# Substitutions in a minibinder against holo-[acyl-carrier-protein] synthase

The target is holo-[acyl-carrier-protein] synthase from Planctomycetaceae.

Target sequence: MGTSLCETIRIGRLIERHGERFLSRIYTPAEIIACRERTEYLQQFTMYWAIKDATVRAIGPYAGPGLSWREVLVQEDGNYRFEIVLRGELALVADRMKIGKIMVSAAHCRTMATANVIALHESLPAL

Starting binder sequence: PPELEKEIRKTVKEIIKLQHKSVEKLPQNFREAGLILTAPIILEFEVLGRKFKLTITVEGNEIVKIELN

Here is the predicted structure of the unmutated complex.
């Protein structure tokens, strides 16, 4: 299991200092669009960061040092229900670890976001 | 210092509120998976330049223990 807590002001400072260079290093173009469509876009970026960080903490220790957080794709259905799609080296790591399902929960307020990620082995009972 | 203690309490209260919201969203997925979350949630945060660790124990969908270090 991986857990993350991220402060909104930290993300705001990174965006202010680095702009699109920061965003493009961490988020996919689709994620950037999805976050910017919200009125509270900094809170959305912060929540997506926390989800990516929690996912990396859950399965990333088995990945090489060149891990891109863009390999963790965050998809939202509009009710703060999230799905994780893995790509690249992280997807290969998850396959080698026999990960069958990734479960995600997240919450945010003005100042912080938190995420919990649980990677389930594929031999667990059918869901 | 009273100011540090006020900020720690405020921050911990917000973290606990967020964890309640996050844990509540897990029940549907966990019931379908047949899993119960039993591992402690460990969160690190910083208040006025000092680092703290909050350990939250969850059983099912309930927070049953909270420790600050």
């Amino acid at each position: 299991m991986g857990t993350s807590l991220c402060e909104t002001i930290r993300i705001g400072r990174l965006i202010e200092r680095h702009g699109e260079r920061f965003l493009s290093r961490i988020y996919t173009p689709a994620e950037i669009i999805a976050c910017r469509e919200r009125t509270e876009y900094l809170q959305q970026f912060t929540m997506y960061w926390a989800i990516k960080d929690a996912t990396v903490r859950a399965i990333g220790p088995y990945a090489g040092p060149g891990l891109s957080w863009r390999e963790v794709l965050v998809q939202e259905d509009g009710n703060y229900r999230f799905e994780i799609v893995l790509r690249g080296e992280l997807a290969l790591v998850a396959d080698r670890m026999k990960i069958g399902k990734i479960m995600v929960s997240a919450a945010h307020c003005r100042t912080m976001a938190t995420a919990n990620v649980i990677a389930l082995h594929e031999s667990l009972p059918a869901l | 210092p009273p100011e540090l203690e006020k900020e720690i309490r405020k921050t911990v209260k917000e973290i606990i509120k967020l964890q309640h919201k996050s844990v509540e969203k897990l029940p549907q997925n966990f019931r379908e998976a047949g899993l119960i979350l039993t591992a402690p949630i460990i969160l690190e945060f910083e208040v006025l330049g000092r680092k703290f660790k909050l350990t939250i124990t969850v059983e099912g969908n309930e927070i049953v223990k909270i420790e600050l270090n």

All structures and binding effects described here are computed predictions, and none has been measured.

1. The complex with the binder bearing p.Lys53Arg is likely no different in strength from that with the starting design, our first reference. Position 53 lies on the binder's second strand, where neither side chain keeps hold of the target. The reference stays.

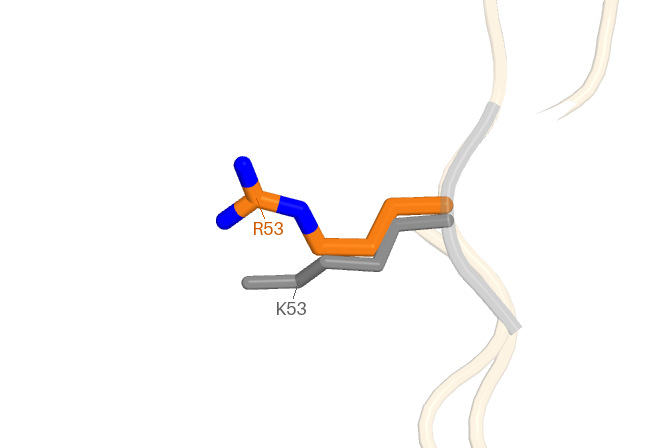
Binder substitution p.Lys53Arg, old side chain gray and new orange, with no target residue (blue in close-ups) near enough to draw. Here and below, any dashes link polar atoms that lie close in one sampled model; the discussion ignores those that don't recur across predictions.

2. Together, p.Glu14Leu and p.Lys25His are predicted to be neutral for affinity. On the binder's first helix, position 14 exchanges packing against target Met112 for a glancing contact with Thr111. Position 25 trades a hydrogen bond to the target's Ala106 backbone for packing against Tyr80. Gains and losses may cancel, and neither substitution is kept.

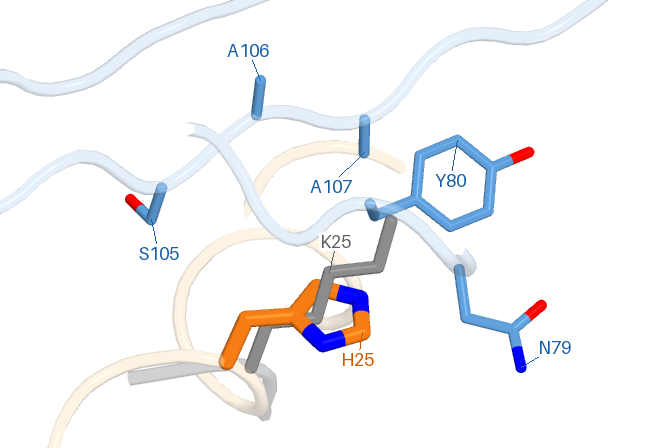
Substitution p.Lys25His with target Asn79, Tyr80 and Ser105 to Ala107.

3. Our model estimates that p.Lys25Arg with p.Lys51Pro boosts binding. Binder Arg25 keeps the bond to target Ala106 and also reaches Tyr80, plausibly because its flat guanidinium group can both donate hydrogen bonds and lie against a ring. Position 51, on the binder's second strand, has no lasting contact before or after, but its contribution cannot be separated. This candidate becomes the reference.

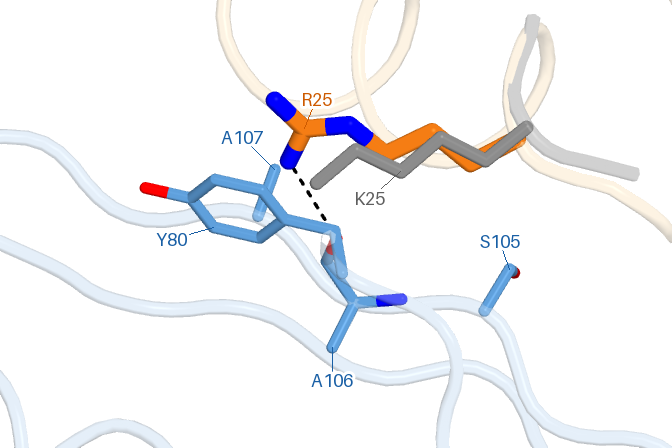
Substitution p.Lys25Arg with target Tyr80 and Ser105 to Ala107.

4. For p.Glu14Arg with p.Leu43Arg, the prediction is a large regression. In the reference, binder Glu14 hydrogen-bonds to target Thr111 and rests against Met112, while Leu43, on the binder's first strand, skims target Thr3 to Leu5. The candidate cannot be placed reliably, so it offers no contacts to read. A charge near the target's nonpolar Leu5 may be costly, but either arginine could be responsible. Both are dropped.

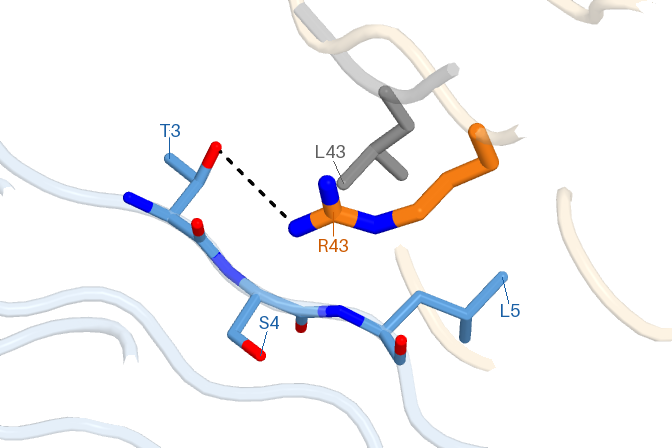
Substitution p.Leu43Arg with target Thr3, Ser4 and Leu5.

5. With p.Arg31Lys and p.Thr38Asn, the complex is likely much tighter. Neither the helix position, 31, nor the loop position, 38, steadily engages the target before or after. Elsewhere, binder Gln19 gains a hydrogen bond to target Asn116, binder Ser22 bonds to the target's Ala106 backbone, and binder Lys21 meets target Ala107, while binder Glu14 loses its hold. This suggests an indirect reseating of the helix, attributable to neither substitution alone. Both enter the reference.

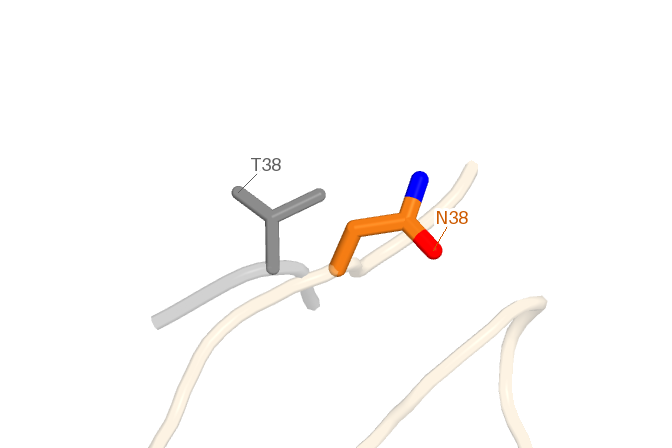
Substitution p.Thr38Asn, with the old binder overlaid on the new pose and no target residue in drawing range.

6. On this new reference, p.Lys53Arg is predicted to leave affinity unchanged. The strand position still makes no lasting contact with either side chain, and lysine stays.

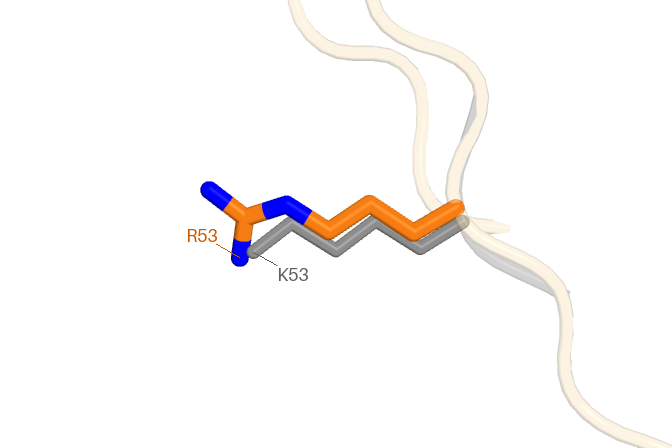
Substitution p.Lys53Arg, with no target residue near enough to show.

7. Our model estimates that p.Pro27Val strengthens binding. Neither residue at this helix position holds the target, but neighbouring binder Leu26 gains packing against target Met103, while binder Ile41 leaves target Asn116. Proline restricts the backbone and lacks an amide hydrogen, so replacing it may let this stretch settle differently. Valine is carried forward.

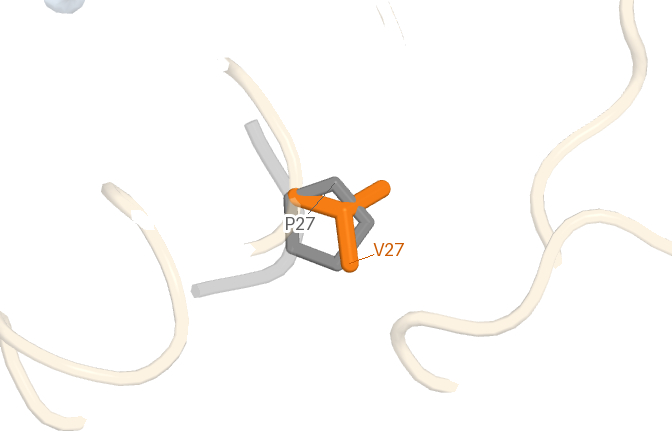
Substitution p.Pro27Val, with no target residue in drawing range.

8. The candidate with p.Phe30Gln and p.Ile41Leu is a predicted step backward. On the binder helix, Phe30 spans target Met103, Ile118, Leu120 and Ala126, whereas polar glutamine retains only Met103. Binder strand position 41 meets target Met1 either way. Poorer coverage of the hydrophobic patch is the likelier cause, although the pairing prevents proof. The reference stands.

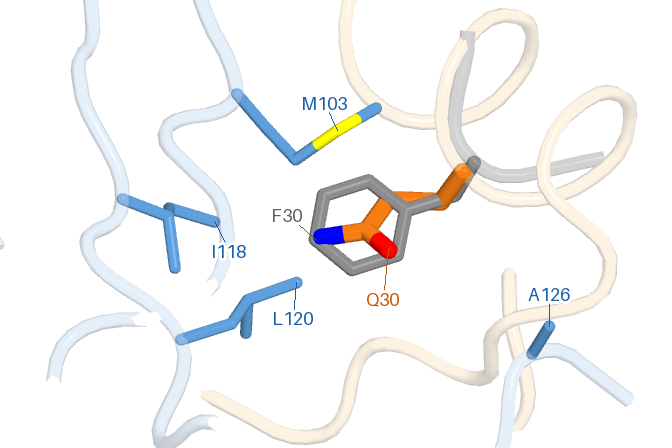
Substitution p.Phe30Gln with target Met103, Ile118, Leu120 and Ala126.

9. The complex carrying p.Leu18Val and p.Gln19Lys in the binder helix is likely about as tight as with the reference. The shorter valine loses target Cys109 and Ala113 but keeps Ala107, His108, Met112 and Thr114. Lysine preserves the hydrogen bonds to target Thr114 and Asn116 and also bonds to the Ala115 backbone, perhaps compensating. Neither is adopted.

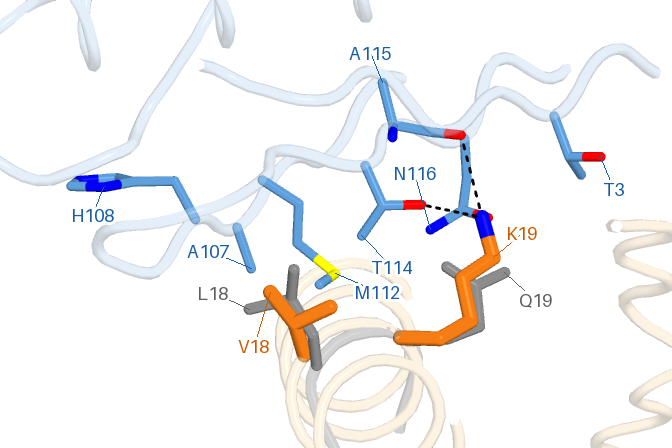
Substitutions p.Leu18Val and p.Gln19Lys with target residues including Ala107, His108, Met112 and Thr114 to Asn116.

10. The pair p.Arg25Phe and p.Leu35Tyr is neutral for computed affinity. The phenylalanine side chain cannot make arginine's hydrogen bond to target Ala106. In the binder loop, however, tyrosine lies against target Leu120, Leu124, Pro125 and Ala126, where leucine made only faint contacts. The added packing may offset the lost bond, and the reference is retained.

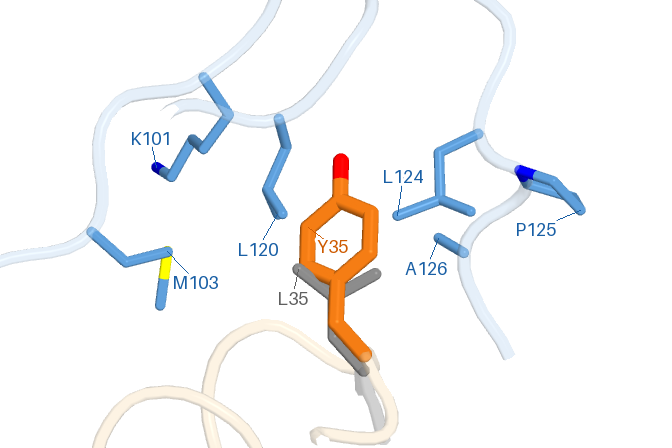
Substitution p.Leu35Tyr with target Lys101, Met103, Leu120 and Leu124 to Ala126.

11. Our model estimates that p.Arg25Glu with p.Leu43Tyr diminishes binding. Glutamate loses the bond to target Ala106, and tyrosine abandons target Ser4 and Leu5 for Thr3 and a hydrogen bond with Asn116. Binder Gln19 and Ser22 lose their bonds to target Asn116 and Ser105, respectively. The Ala106 bond also disappears in neutral candidates, so the negative charge or tyrosine's competition for Asn116 may matter more. Both are discarded.

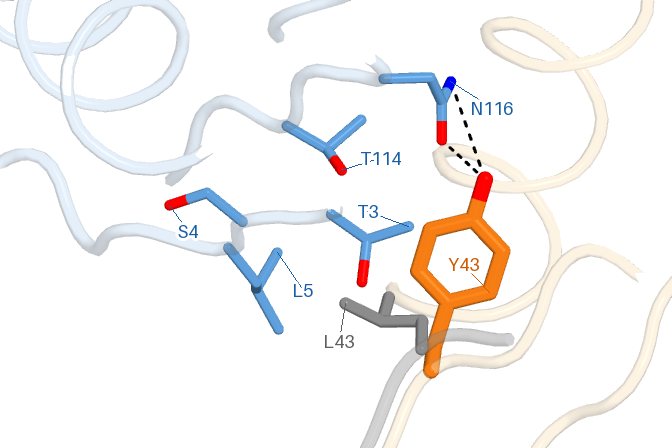
Substitution p.Leu43Tyr with target Thr3 to Leu5, Thr114 and Asn116.

12. For p.Val23Ala with p.Pro40Ala, the prediction is no change. Binder helix position 23 only grazes target Asn116, and binder strand position 40 only grazes target Met1, before and after. There seems little to lose by trimming them, and the reference stays.

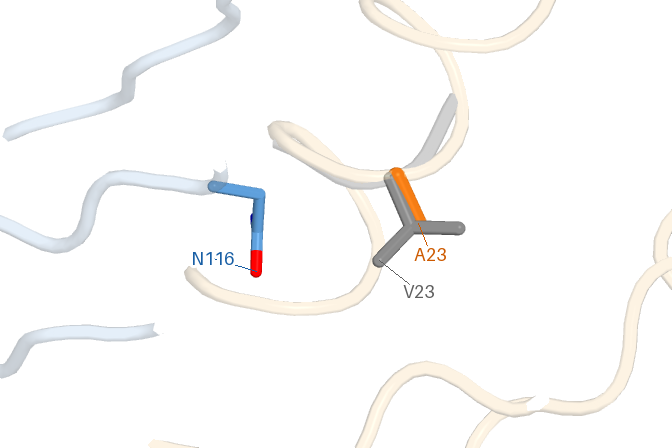
Substitution p.Val23Ala with target Asn116.

13. A binder bearing p.Ala39Ser and p.Phe45Trp on its first strand likely binds as tightly as the reference. Position 39 loses a backbone hydrogen bond with target Leu127. Tryptophan meets target Leu5 just as phenylalanine does, so the larger ring finds no new partner. Neither is kept.

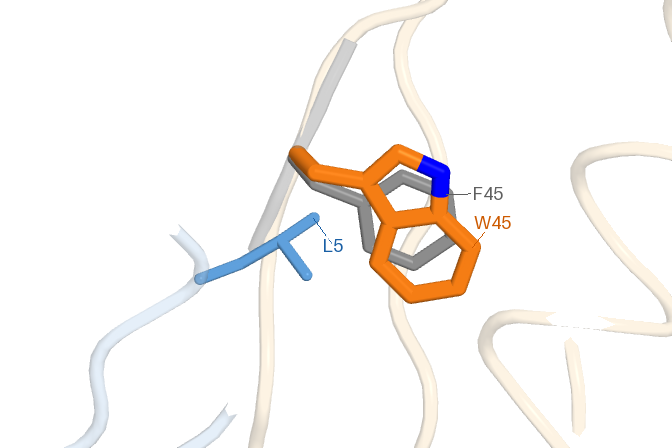
Substitution p.Phe45Trp with target Leu5.

14. Together, p.Leu18Ala and p.Ser22Lys greatly reduce predicted affinity. Binder Leu18 nestles among target Ala107 to Cys109 and Met112 to Thr114, a surface alanine scarcely reaches. One helical turn along, Lys22 bonds to target Thr114 and Asn116, while binder Gln19 loses those bonds. Lost hydrophobic packing and crowding by lysine are both plausible causes, and a new salt bridge from binder Glu14 to target Arg110 does not rescue the candidate. It is rejected.

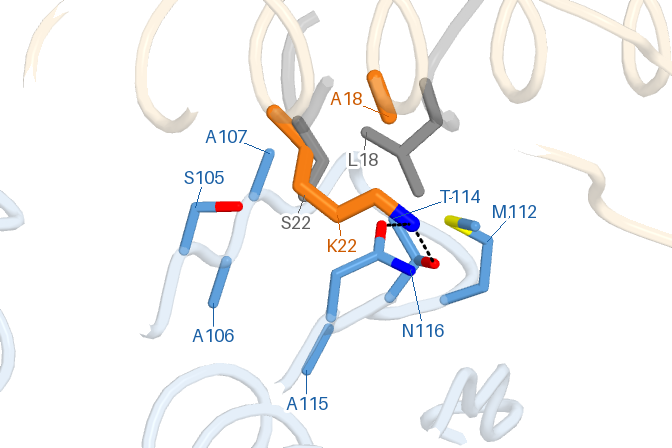
Substitutions p.Ser22Lys and p.Leu18Ala with target Ser105 to Ala107, Met112 and Thr114 to Asn116.

15. Our model estimates that p.Glu32Ser does not change binding. Serine removes the binder helix's salt bridge with target Arg81. Such pairs often contribute little when water competes for both charges, which may apply here. Glutamate stays.

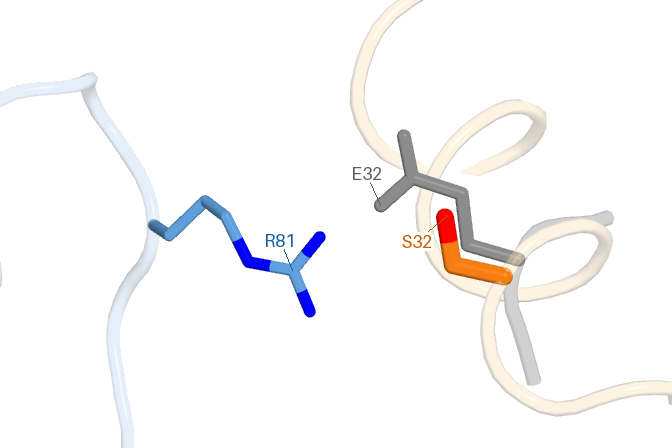
Substitution p.Glu32Ser with target Arg81.

16. The p.Glu14Asp candidate is predicted to match the reference. By now this helix position only brushes target Met112, and the shorter acid does the same. It is not carried forward.

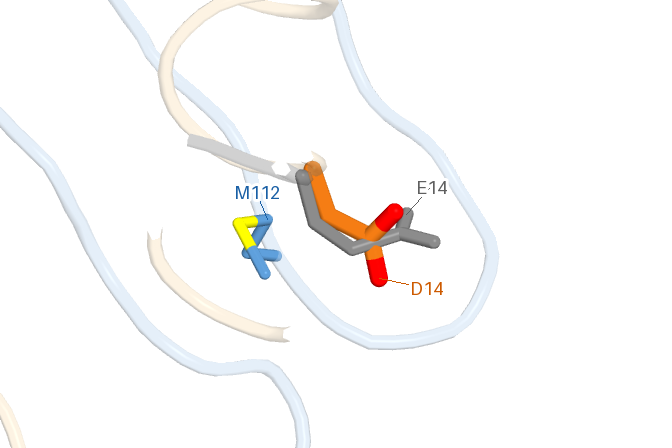
Substitution p.Glu14Asp with target Met112.

17. With p.Ile36Pro, the complex is likely neither tighter nor looser. The binder loop gives up only a faint contact with target Ala126 and appears to tolerate proline's rigidity. The reference is unchanged.

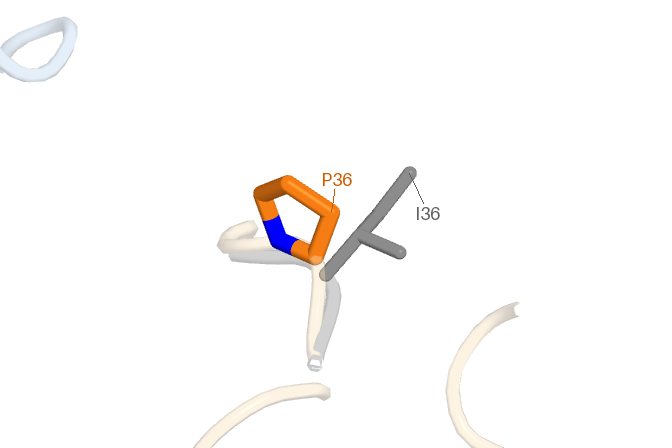
Substitution p.Ile36Pro, with no target residue near enough to show.

18. The p.Asn29Ser substitution is expected to be neutral for affinity. Asn29 on the binder helix hydrogen-bonds to the target's Val104 backbone, whereas the shorter serine only skims target Met103 and Val104. That bond appears dispensable, though asparagine remains.

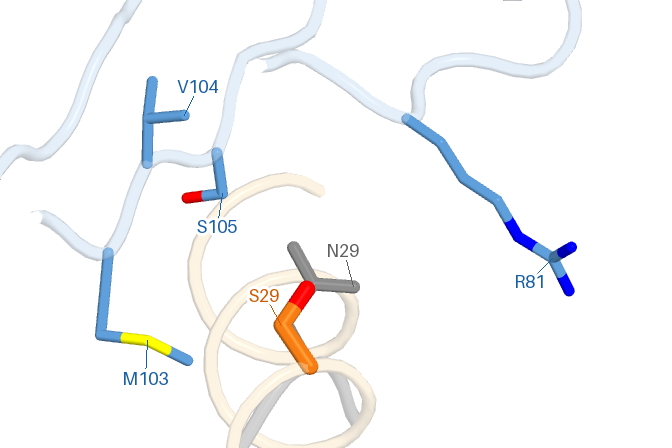
Substitution p.Asn29Ser with target Arg81 and Met103 to Ser105.

The best design overall is candidate 7, which carries p.Lys25Arg, p.Pro27Val, p.Arg31Lys, p.Thr38Asn and p.Lys51Pro. It is predicted to bind far better than the starting design, and its interface is modelled with confidence.

Final binder sequence: PPELEKEIRKTVKEIIKLQHKSVERLVQNFKEAGLILNAPIILEFEVLGRPFKLTITVEGNEIVKIELN

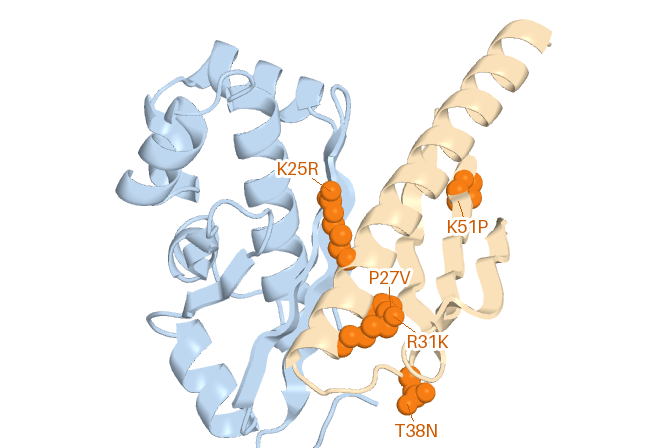
The whole final complex, target pale blue and binder pale orange, with side chains that differ from the start as orange spheres.

The predictions favor a binder helix with hydrophobic anchors on either side of a polar centre. Position 18 suits leucine against target Ala107 to Cys109 and Met112 to Thr114, with valine tolerated alongside binder Lys19. Position 30 suits a large nonpolar group such as phenylalanine over target Met103, Ile118 and Leu120. Between them, a long hydrogen-bond donor at 19 and a small serine at 22 engage target Ser105, Thr114 and Asn116, and arginine at 25 reaches the target's Ala106 backbone. On the binder strand, the Ile42 backbone bonds to target Thr3, while nonpolar Leu43 and Phe45 cover target Leu5.

The predictions also favor valine over proline at binder position 27, and Lys31 together with Asn38, apparently for indirect reasons. They are largely indifferent to the single substitutions tried at 14, 29, 32, 36 and 53. They disfavor shrinking 18 while enlarging 22, making 30 polar, and placing arginine or tyrosine at 43. Each warning comes from paired substitutions, so the accompanying binder Leu41, Arg14 or Glu25 may share the blame.